Scientist: The target is an alphaproteobacterial SWIB/MDM2 domain-containing protein: MPDKAKSKPSEGKASGEVEGTKIAKPAKGNKPNALQQPLQPSAELGAVVGEEKLARGEAVSKVWAYIKANKLQNPKDGREILADDKLRKVFGKDKVTMFEMNKHLAQHLK

The starting binder is a nanobody: DVQLVESGGGLVQPGGSLRLSCAASESSLRRDFVAWYRQGPGEQRELVAVITRKGKTDYADSVKGRFTISRDNAKNMVYLLMSNLRPEDTAVYYCNRDFETPWGQGTQVTVSS

Modelled complex:
Amino acid sequence: MPDKAKSKPSEGKASGEVEGTKIAKPAKGNKPNALQQPLQPSAELGAVVGEEKLARGEAVSKVWAYIKANKLQNPKDGREILADDKLRKVFGKDKVTMFEMNKHLAQHLK
Amino acid sequence: DVQLVESGGGLVQPGGSLRLSCAASESSLRRDFVAWYRQGPGEQRELVAVITRKGKTDYADSVKGRFTISRDNAKNMVYLLMSNLRPEDTAVYYCNRDFETPWGQGTQVTVSS
């Protein structure tokens, strides 16, 4: 004999933990994250990835496509990037590690 | 076009260890690199570790000596073993092959006392 007598807590309970007040999911299914937020490349980086805003992850991917297409990895150690004229303007030097390159890319995206 | 799937994140105390996993197809393991990136709250993303198809590895200075990237070709997995974790390692971690799109959703790692 479960008497649902009750009713409800006309409580007032502070149900303020509704973390779903913001847009939970766009129709396209992805929330923006730092790798997807569009950013403006500098003029120097734009010569490699184009001048339009793009997600940071997309910028990283386009720079790598450029590096591979132009064979800019050190043939003895593919973890080292040998800058051509365009990338030297982004890196400020002739050689960078992958880790240095990512630091420079972040400085060239706003 | 196969998206890599990250897993293994969680809450851990400072000084603790955690192993992240990146499920990869065999074609992904034949690419030049698999890499782990991370992005902490309010911070810029950071390349953390890379492993080449032939097994050469490299790491960001901030994690050298504490993190180890490895691969298991029989299971088509890439792992990031994180040791001696610090609050600064708190981030969403992403794995990616050859730095190609699309990027995955990532796995959250939280280091908190």

Where do they meet?

Colleague: The target's helices present Trp64, Met98 and Phe99, along with Arg56, Ser61 and Lys68. Its loops supply Leu35, Gln73 and Pro75 through Arg79. Numbering is sequential along each chain, not an antibody scheme, and both chains have a Phe99. All structures and binding changes here are computed predictions, not observations.

Scientist: The binder's Phe33, in CDR1, rests against target Trp64, Gly78 and Met98. What is your verdict on Phe33Met?

Colleague: Very favourable; predicted binding rises sharply, making this the reference, the design we build on. Methionine only grazes target Gly78, Arg79 and Met98, but the binder shifts and its Tyr37 meets target Val60. The flexible side chain may allow better seating overall.

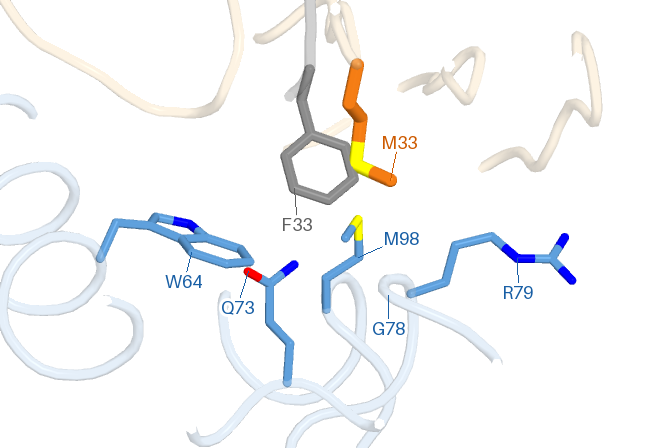
Phe33Met, with the old side chain gray, the new one orange, and target residues including Trp64, Gly78 and Met98 blue. Throughout, dashed lines are the polar contacts of just the one model drawn; the text counts only contacts that most of the models share.

Scientist: In CDR2, Asp58 forms a salt bridge with target Arg79 and touches target Phe99. Would Asp58Glu make the complex more or less stable?

Colleague: Much less stable, as modelled. Glutamate keeps both contacts, but the pose moves, perhaps to accommodate its extra length.

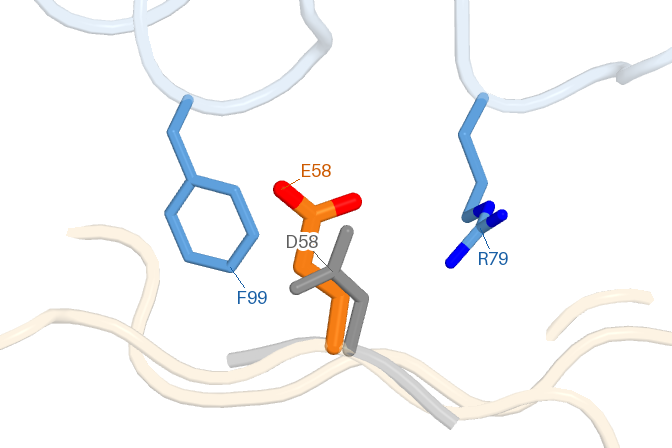
Asp58Glu beside target Arg79 and Phe99.

Scientist: Binder Met33 has only those glancing contacts, while Thr57 brushes target Arg79 and Tyr59 brushes target Phe99. Does combining Met33Asp, Thr57Ile and Tyr59Leu weaken or strengthen binding?

Colleague: Predicted binding strengthens, and this variant becomes the reference. Asp33 hydrogen-bonds to target Gln73, and Ile57's backbone to target Arg79; Leu59 stays peripheral. Those bonds may help, but no single mutation can take the credit.

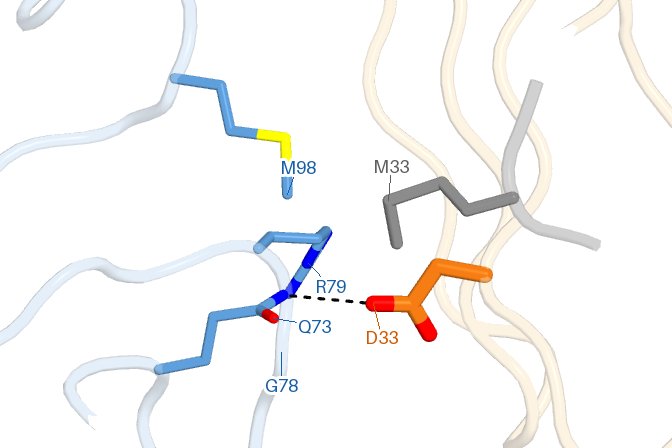
Met33Asp among target Gln73, Gly78, Arg79 and Met98.

Scientist: The binder's Phe99, in CDR3, lies against target Trp64 and Met98. Is Phe99Gly worth making?

Colleague: Probably not; binding is predicted to fall steeply. Glycine makes a backbone hydrogen bond to target Ser61, apparently poor compensation for the ring's hydrophobic packing.

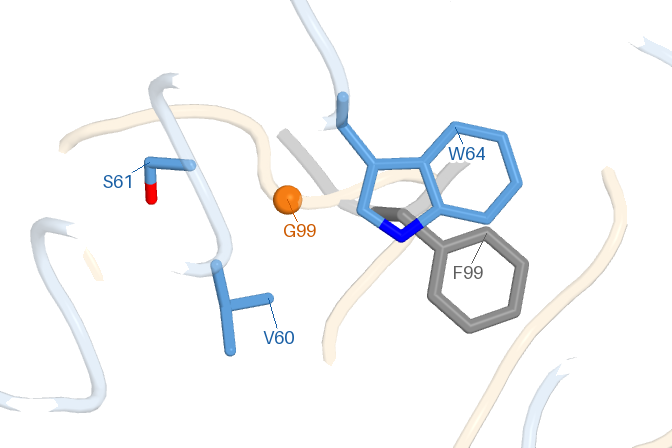
Phe99Gly near target Ser61 and Trp64, with the old binder overlaid on the new pose.

Scientist: Binder Asp58 now sits against target Arg79 and Phe99. How do you judge Asp58Tyr?

Colleague: Very unfavourable in the prediction. Tyrosine keeps both neighbours, but the binder loses its hydrogen bond to target Gln73 and some packing against Met98. The bulky ring may displace it.

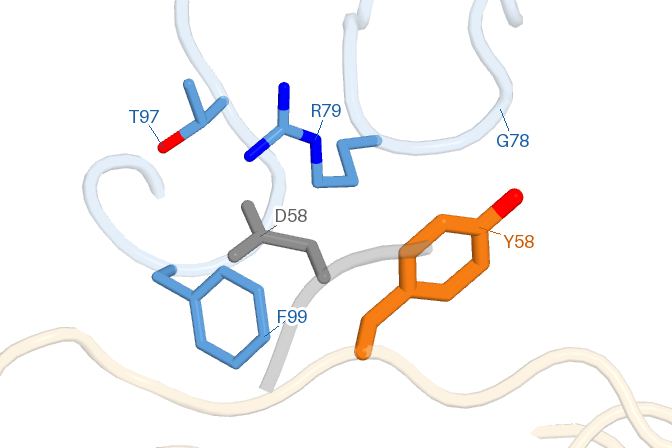
Asp58Tyr beside target Arg79, Thr97 and Phe99.

Scientist: What happens to the complex's stability with Phe99Leu, replacing the binder's ring against target Trp64 and Met98?

Colleague: It is predicted to drop greatly. No reliable pose emerges, so I can only infer that hydrophobicity alone is insufficient here.

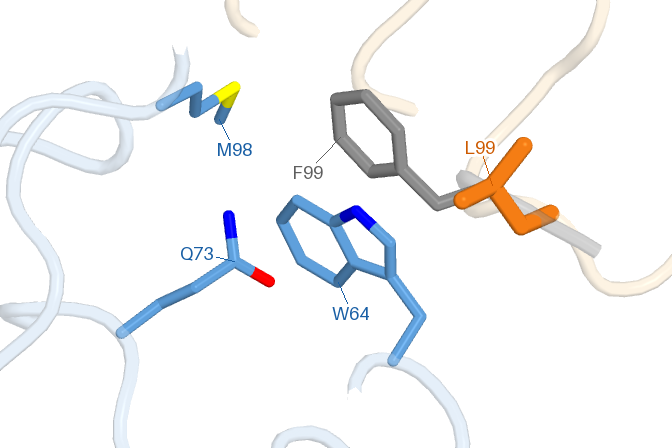
Phe99Leu overlaid on the earlier pose, near target Trp64, Gln73 and Met98.

Scientist: Binder Val50, in CDR2, touches target Met98. Does Val50Leu bind worse or better than the reference?

Colleague: Far worse, by prediction. Its placement is uncertain; possibly the space cannot take a longer side chain.

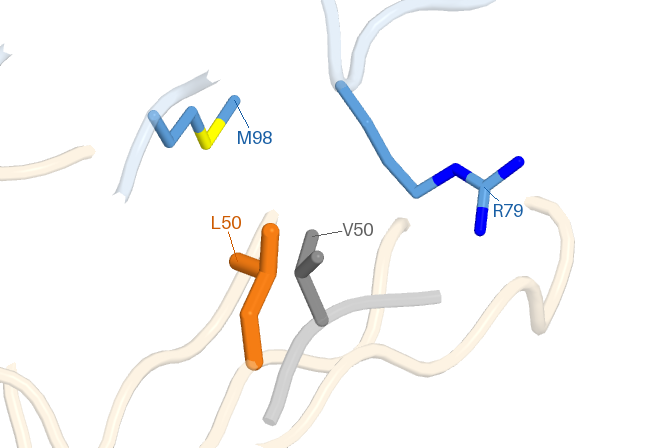
Val50Leu beside target Arg79 and Met98.

Scientist: CDR3's Glu100 forms a salt bridge with target Lys68. Is Glu100Tyr worthwhile?

Colleague: Probably not; predicted binding falls. Tyrosine spreads across target Ser61, Trp64, Ala65 and Lys68, but the salt bridge goes, as does binder Asp98's backbone hydrogen bond to that lysine. These polar links seem to outweigh added packing.

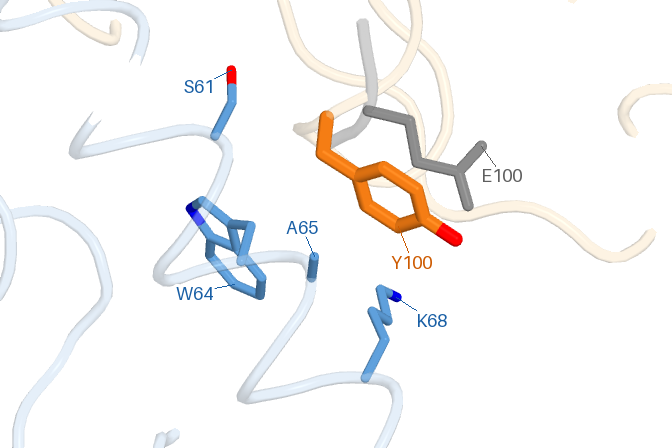
Glu100Tyr near target Ser61, Trp64, Ala65 and Lys68, with the old binder overlaid on the new pose.

Scientist: Your verdict on Phe99Asp, at the binder's contact with target Trp64 and Met98?

Colleague: Strongly unfavourable; computed binding plunges, with no dependable pose. Burying a charge against those hydrophobic side chains would probably be costly.

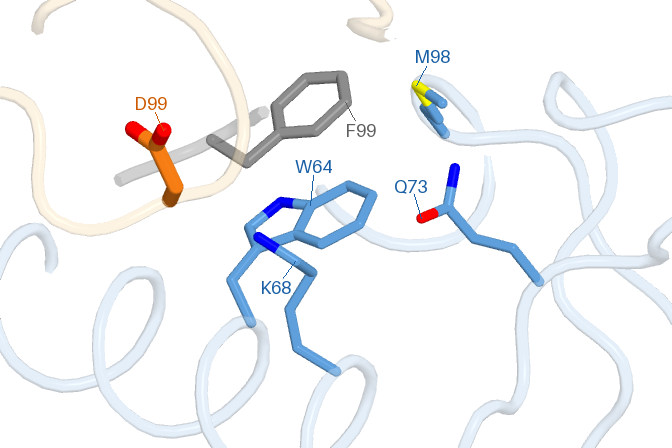
Phe99Asp overlaid on the earlier pose, near target Trp64, Lys68 and Met98.

Scientist: CDR2's Lys56 contacts target Asp77 and Arg79, close to the arginine's positive charge. Is the complex more or less stable with Lys56Leu?

Colleague: More stable, the model predicts, and this becomes the reference. Leucine keeps both contacts, so it probably preserves packing while removing charge repulsion.

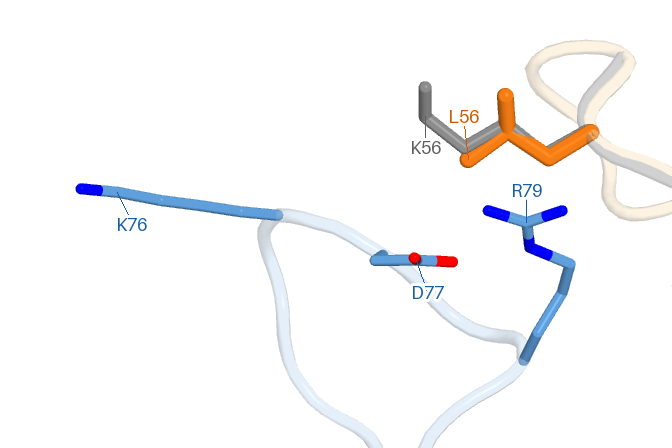
Lys56Leu near target Lys76, Asp77 and Arg79, with the old binder overlaid on the new pose.

Scientist: Binder Asp58 still touches target Arg79 and Phe99. Does Asp58Leu lose or gain affinity?

Colleague: It is predicted to lose a great deal. Leucine keeps those neighbours and reaches target Met98, while binder Leu47 loses its contact there. A short carboxylate may simply suit the arginine's surroundings better.

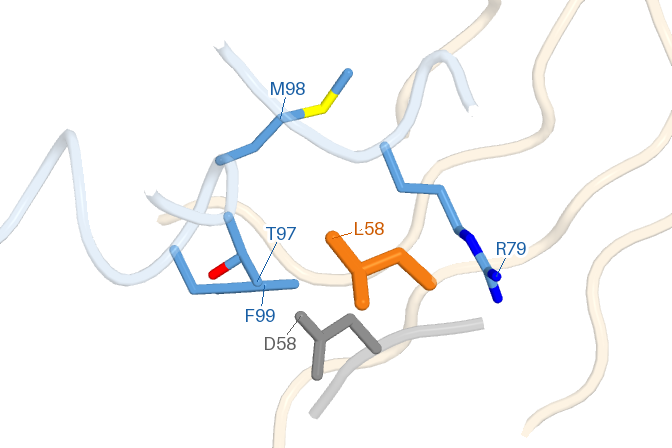
Asp58Leu among target Arg79, Met98 and Phe99.

Scientist: Binder Thr52 touches target Gly78 and Arg79, Leu56 touches target Asp77 and Arg79, and Asp98's backbone bonds to target Lys68. Are Thr52Ser, Leu56Tyr and Asp98Pro worth making together?

Colleague: Probably not; a large loss is predicted. Ser52 has no lasting contact, Tyr56 adds a hydrogen bond to target Lys76's backbone, and Pro98 switches to target Trp64 and Met98. The lost contacts may matter more than the new ones, but the effects cannot be separated.

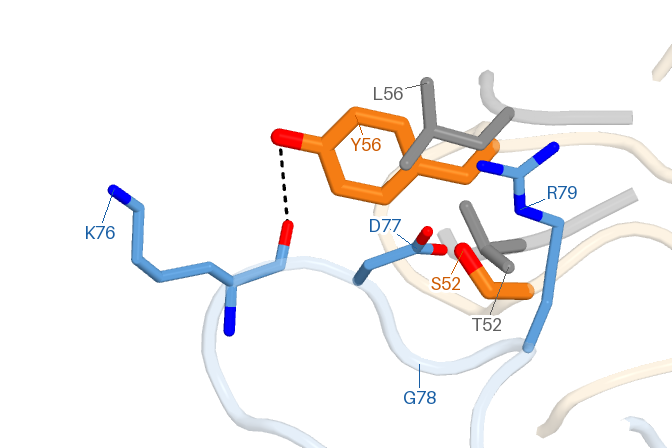
Leu56Tyr and Thr52Ser beside target Lys76 through Arg79.

Scientist: CDR3's Thr101 just brushes target Ser61. How do you rate Thr101Arg?

Colleague: Neutral; predicted binding is about flat, so the reference stays. Arginine only skims target Glu58 and Ser61, suggesting a position at the interface's edge.

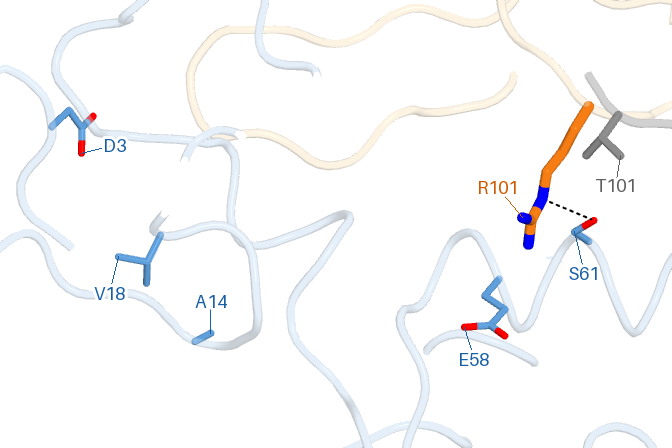
Thr101Arg with target residues including Glu58 and Ser61.

Scientist: Binder Asp98 holds target Lys68 through a backbone hydrogen bond. How stable is the complex with Asp98Phe?

Colleague: Far less stable, as computed. Phenylalanine meets target Met98, but the bond disappears, perhaps because the ring repositions CDR3.

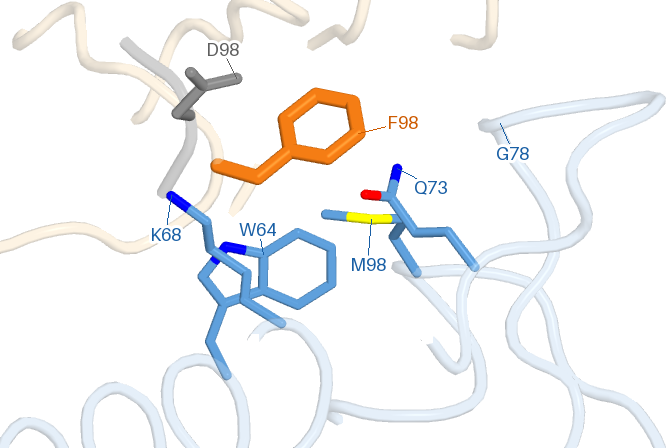
Asp98Phe near target Trp64, Lys68 and Met98.

Scientist: Binder Val50 touches target Met98, Lys54 grazes target Pro75, and Ile57's backbone bonds to target Arg79. Is binding poorer or stronger with Val50Phe, Lys54Phe and Ile57Gln?

Colleague: Much poorer in the prediction, with no trustworthy pose. Crowding at position 50 would fit Val50Leu, though any of the three could contribute.

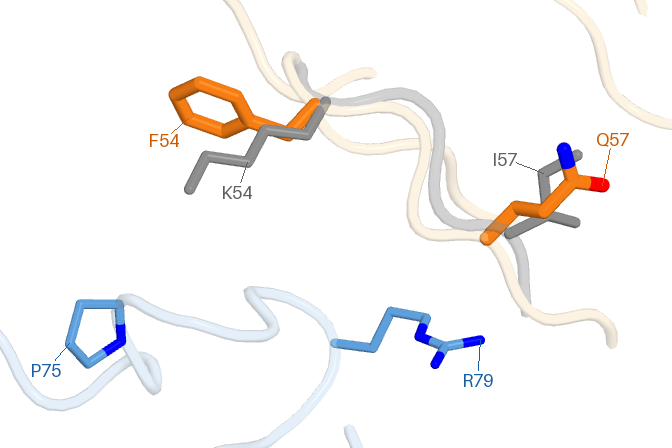
Lys54Phe and Ile57Gln overlaid on the earlier pose, near target Pro75 and Arg79.

Scientist: In this reference, binder Phe99 still meets target Trp64 and Met98. Is Phe99Leu worth it here?

Colleague: Probably not; expected binding again drops sharply. Leucine touches target Trp64 but loses Met98, and target Lys68 swaps its salt bridge from binder Glu100 to Asp98. Leucine seems too small to span both hydrophobic partners.

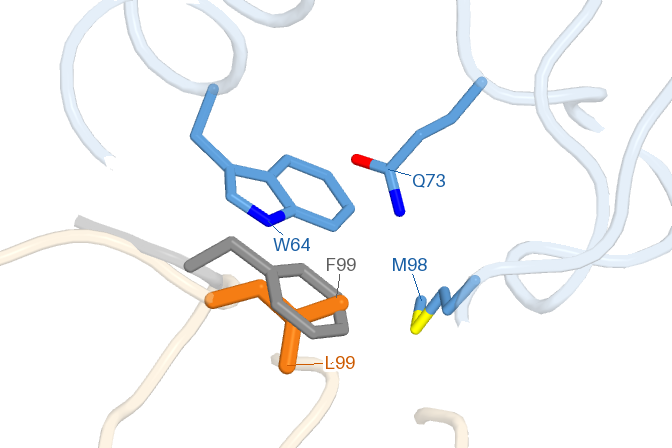
Phe99Leu near target Trp64, Gln73 and Met98, with the old binder overlaid on the new pose.

Scientist: Binder Asp33 bonds to target Gln73, Leu56 lies against target Asp77 and Arg79, and Phe99 against target Trp64 and Met98. Your verdict on Asp33Arg, Leu56Gly and Phe99Ile together?

Colleague: Very unfavourable for predicted binding. The pose is unresolved; losing the ring is a plausible cause, but is not isolated here.

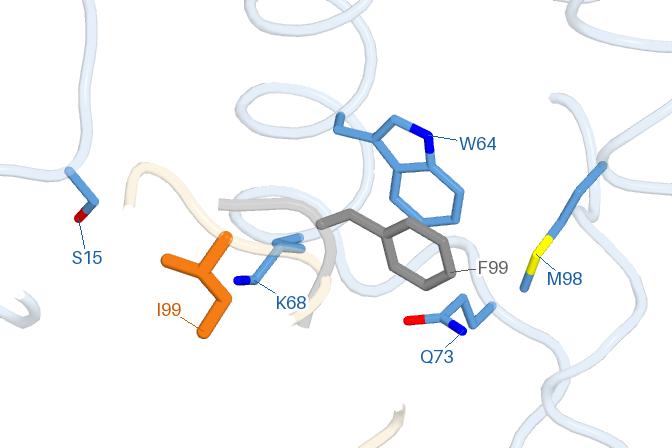
Phe99Ile overlaid on the earlier pose, near target Trp64, Gln73 and Met98.

Scientist: Leu56Phe, Ile57Gly and Phe99Val alter those same two packing residues, plus the one whose backbone bonds to target Arg79. More or less stable?

Colleague: Much less stable, by prediction. There is no credible pose to explain why, though the result matches the other replacements of binder Phe99.

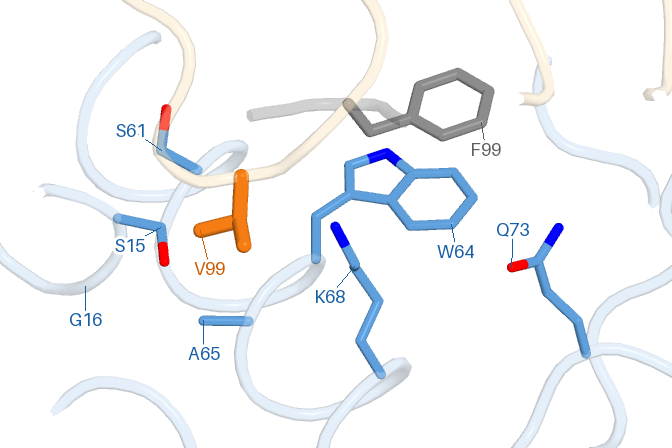
Phe99Val overlaid on the earlier pose, near target Ser61, Trp64 and Lys68.

Scientist: Which design comes out best?

Colleague: The one carrying Phe33Asp, Lys56Leu, Thr57Ile and Tyr59Leu relative to the start. Its predicted binding is far better, and its interface is confidently modelled: DVQLVESGGGLVQPGGSLRLSCAASESSLRRDDVAWYRQGPGEQRELVAVITRKGLIDLADSVKGRFTISRDNAKNMVYLLMSNLRPEDTAVYYCNRDFETPWGQGTQVTVSS

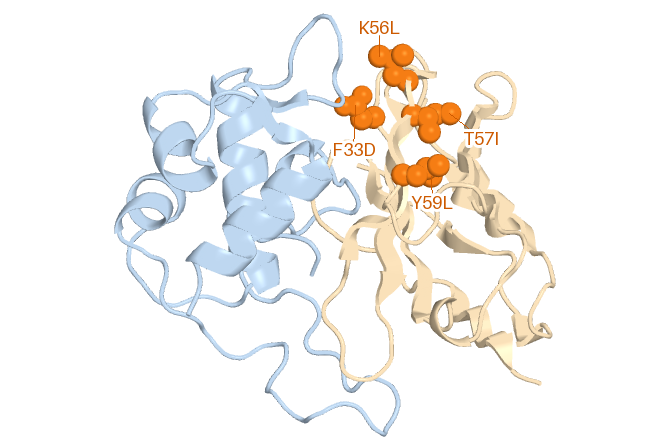
The final complex, with the target pale blue, the binder pale orange and the changed side chains as orange spheres.

Scientist: So what does this target want from a binder?

Colleague: The predictions favour phenylalanine at binder position 99, spanning target Trp64 and Met98, compact valine at 50 against target Met98, and short, acidic aspartate at 58 beside target Arg79 and Phe99. At binder position 56, they prefer uncharged leucine to lysine.

They also favour keeping binder Glu100's salt bridge and Asp98's backbone bond to target Lys68. Binder Asp33 and Ile57 hydrogen-bond to the target's loop, though their benefit appears only together with Leu59.

Avoid removing the ring at binder position 99, enlarging 50 or 58, placing positive charge beside target Arg79, or trading the links to target Lys68 for aromatic bulk.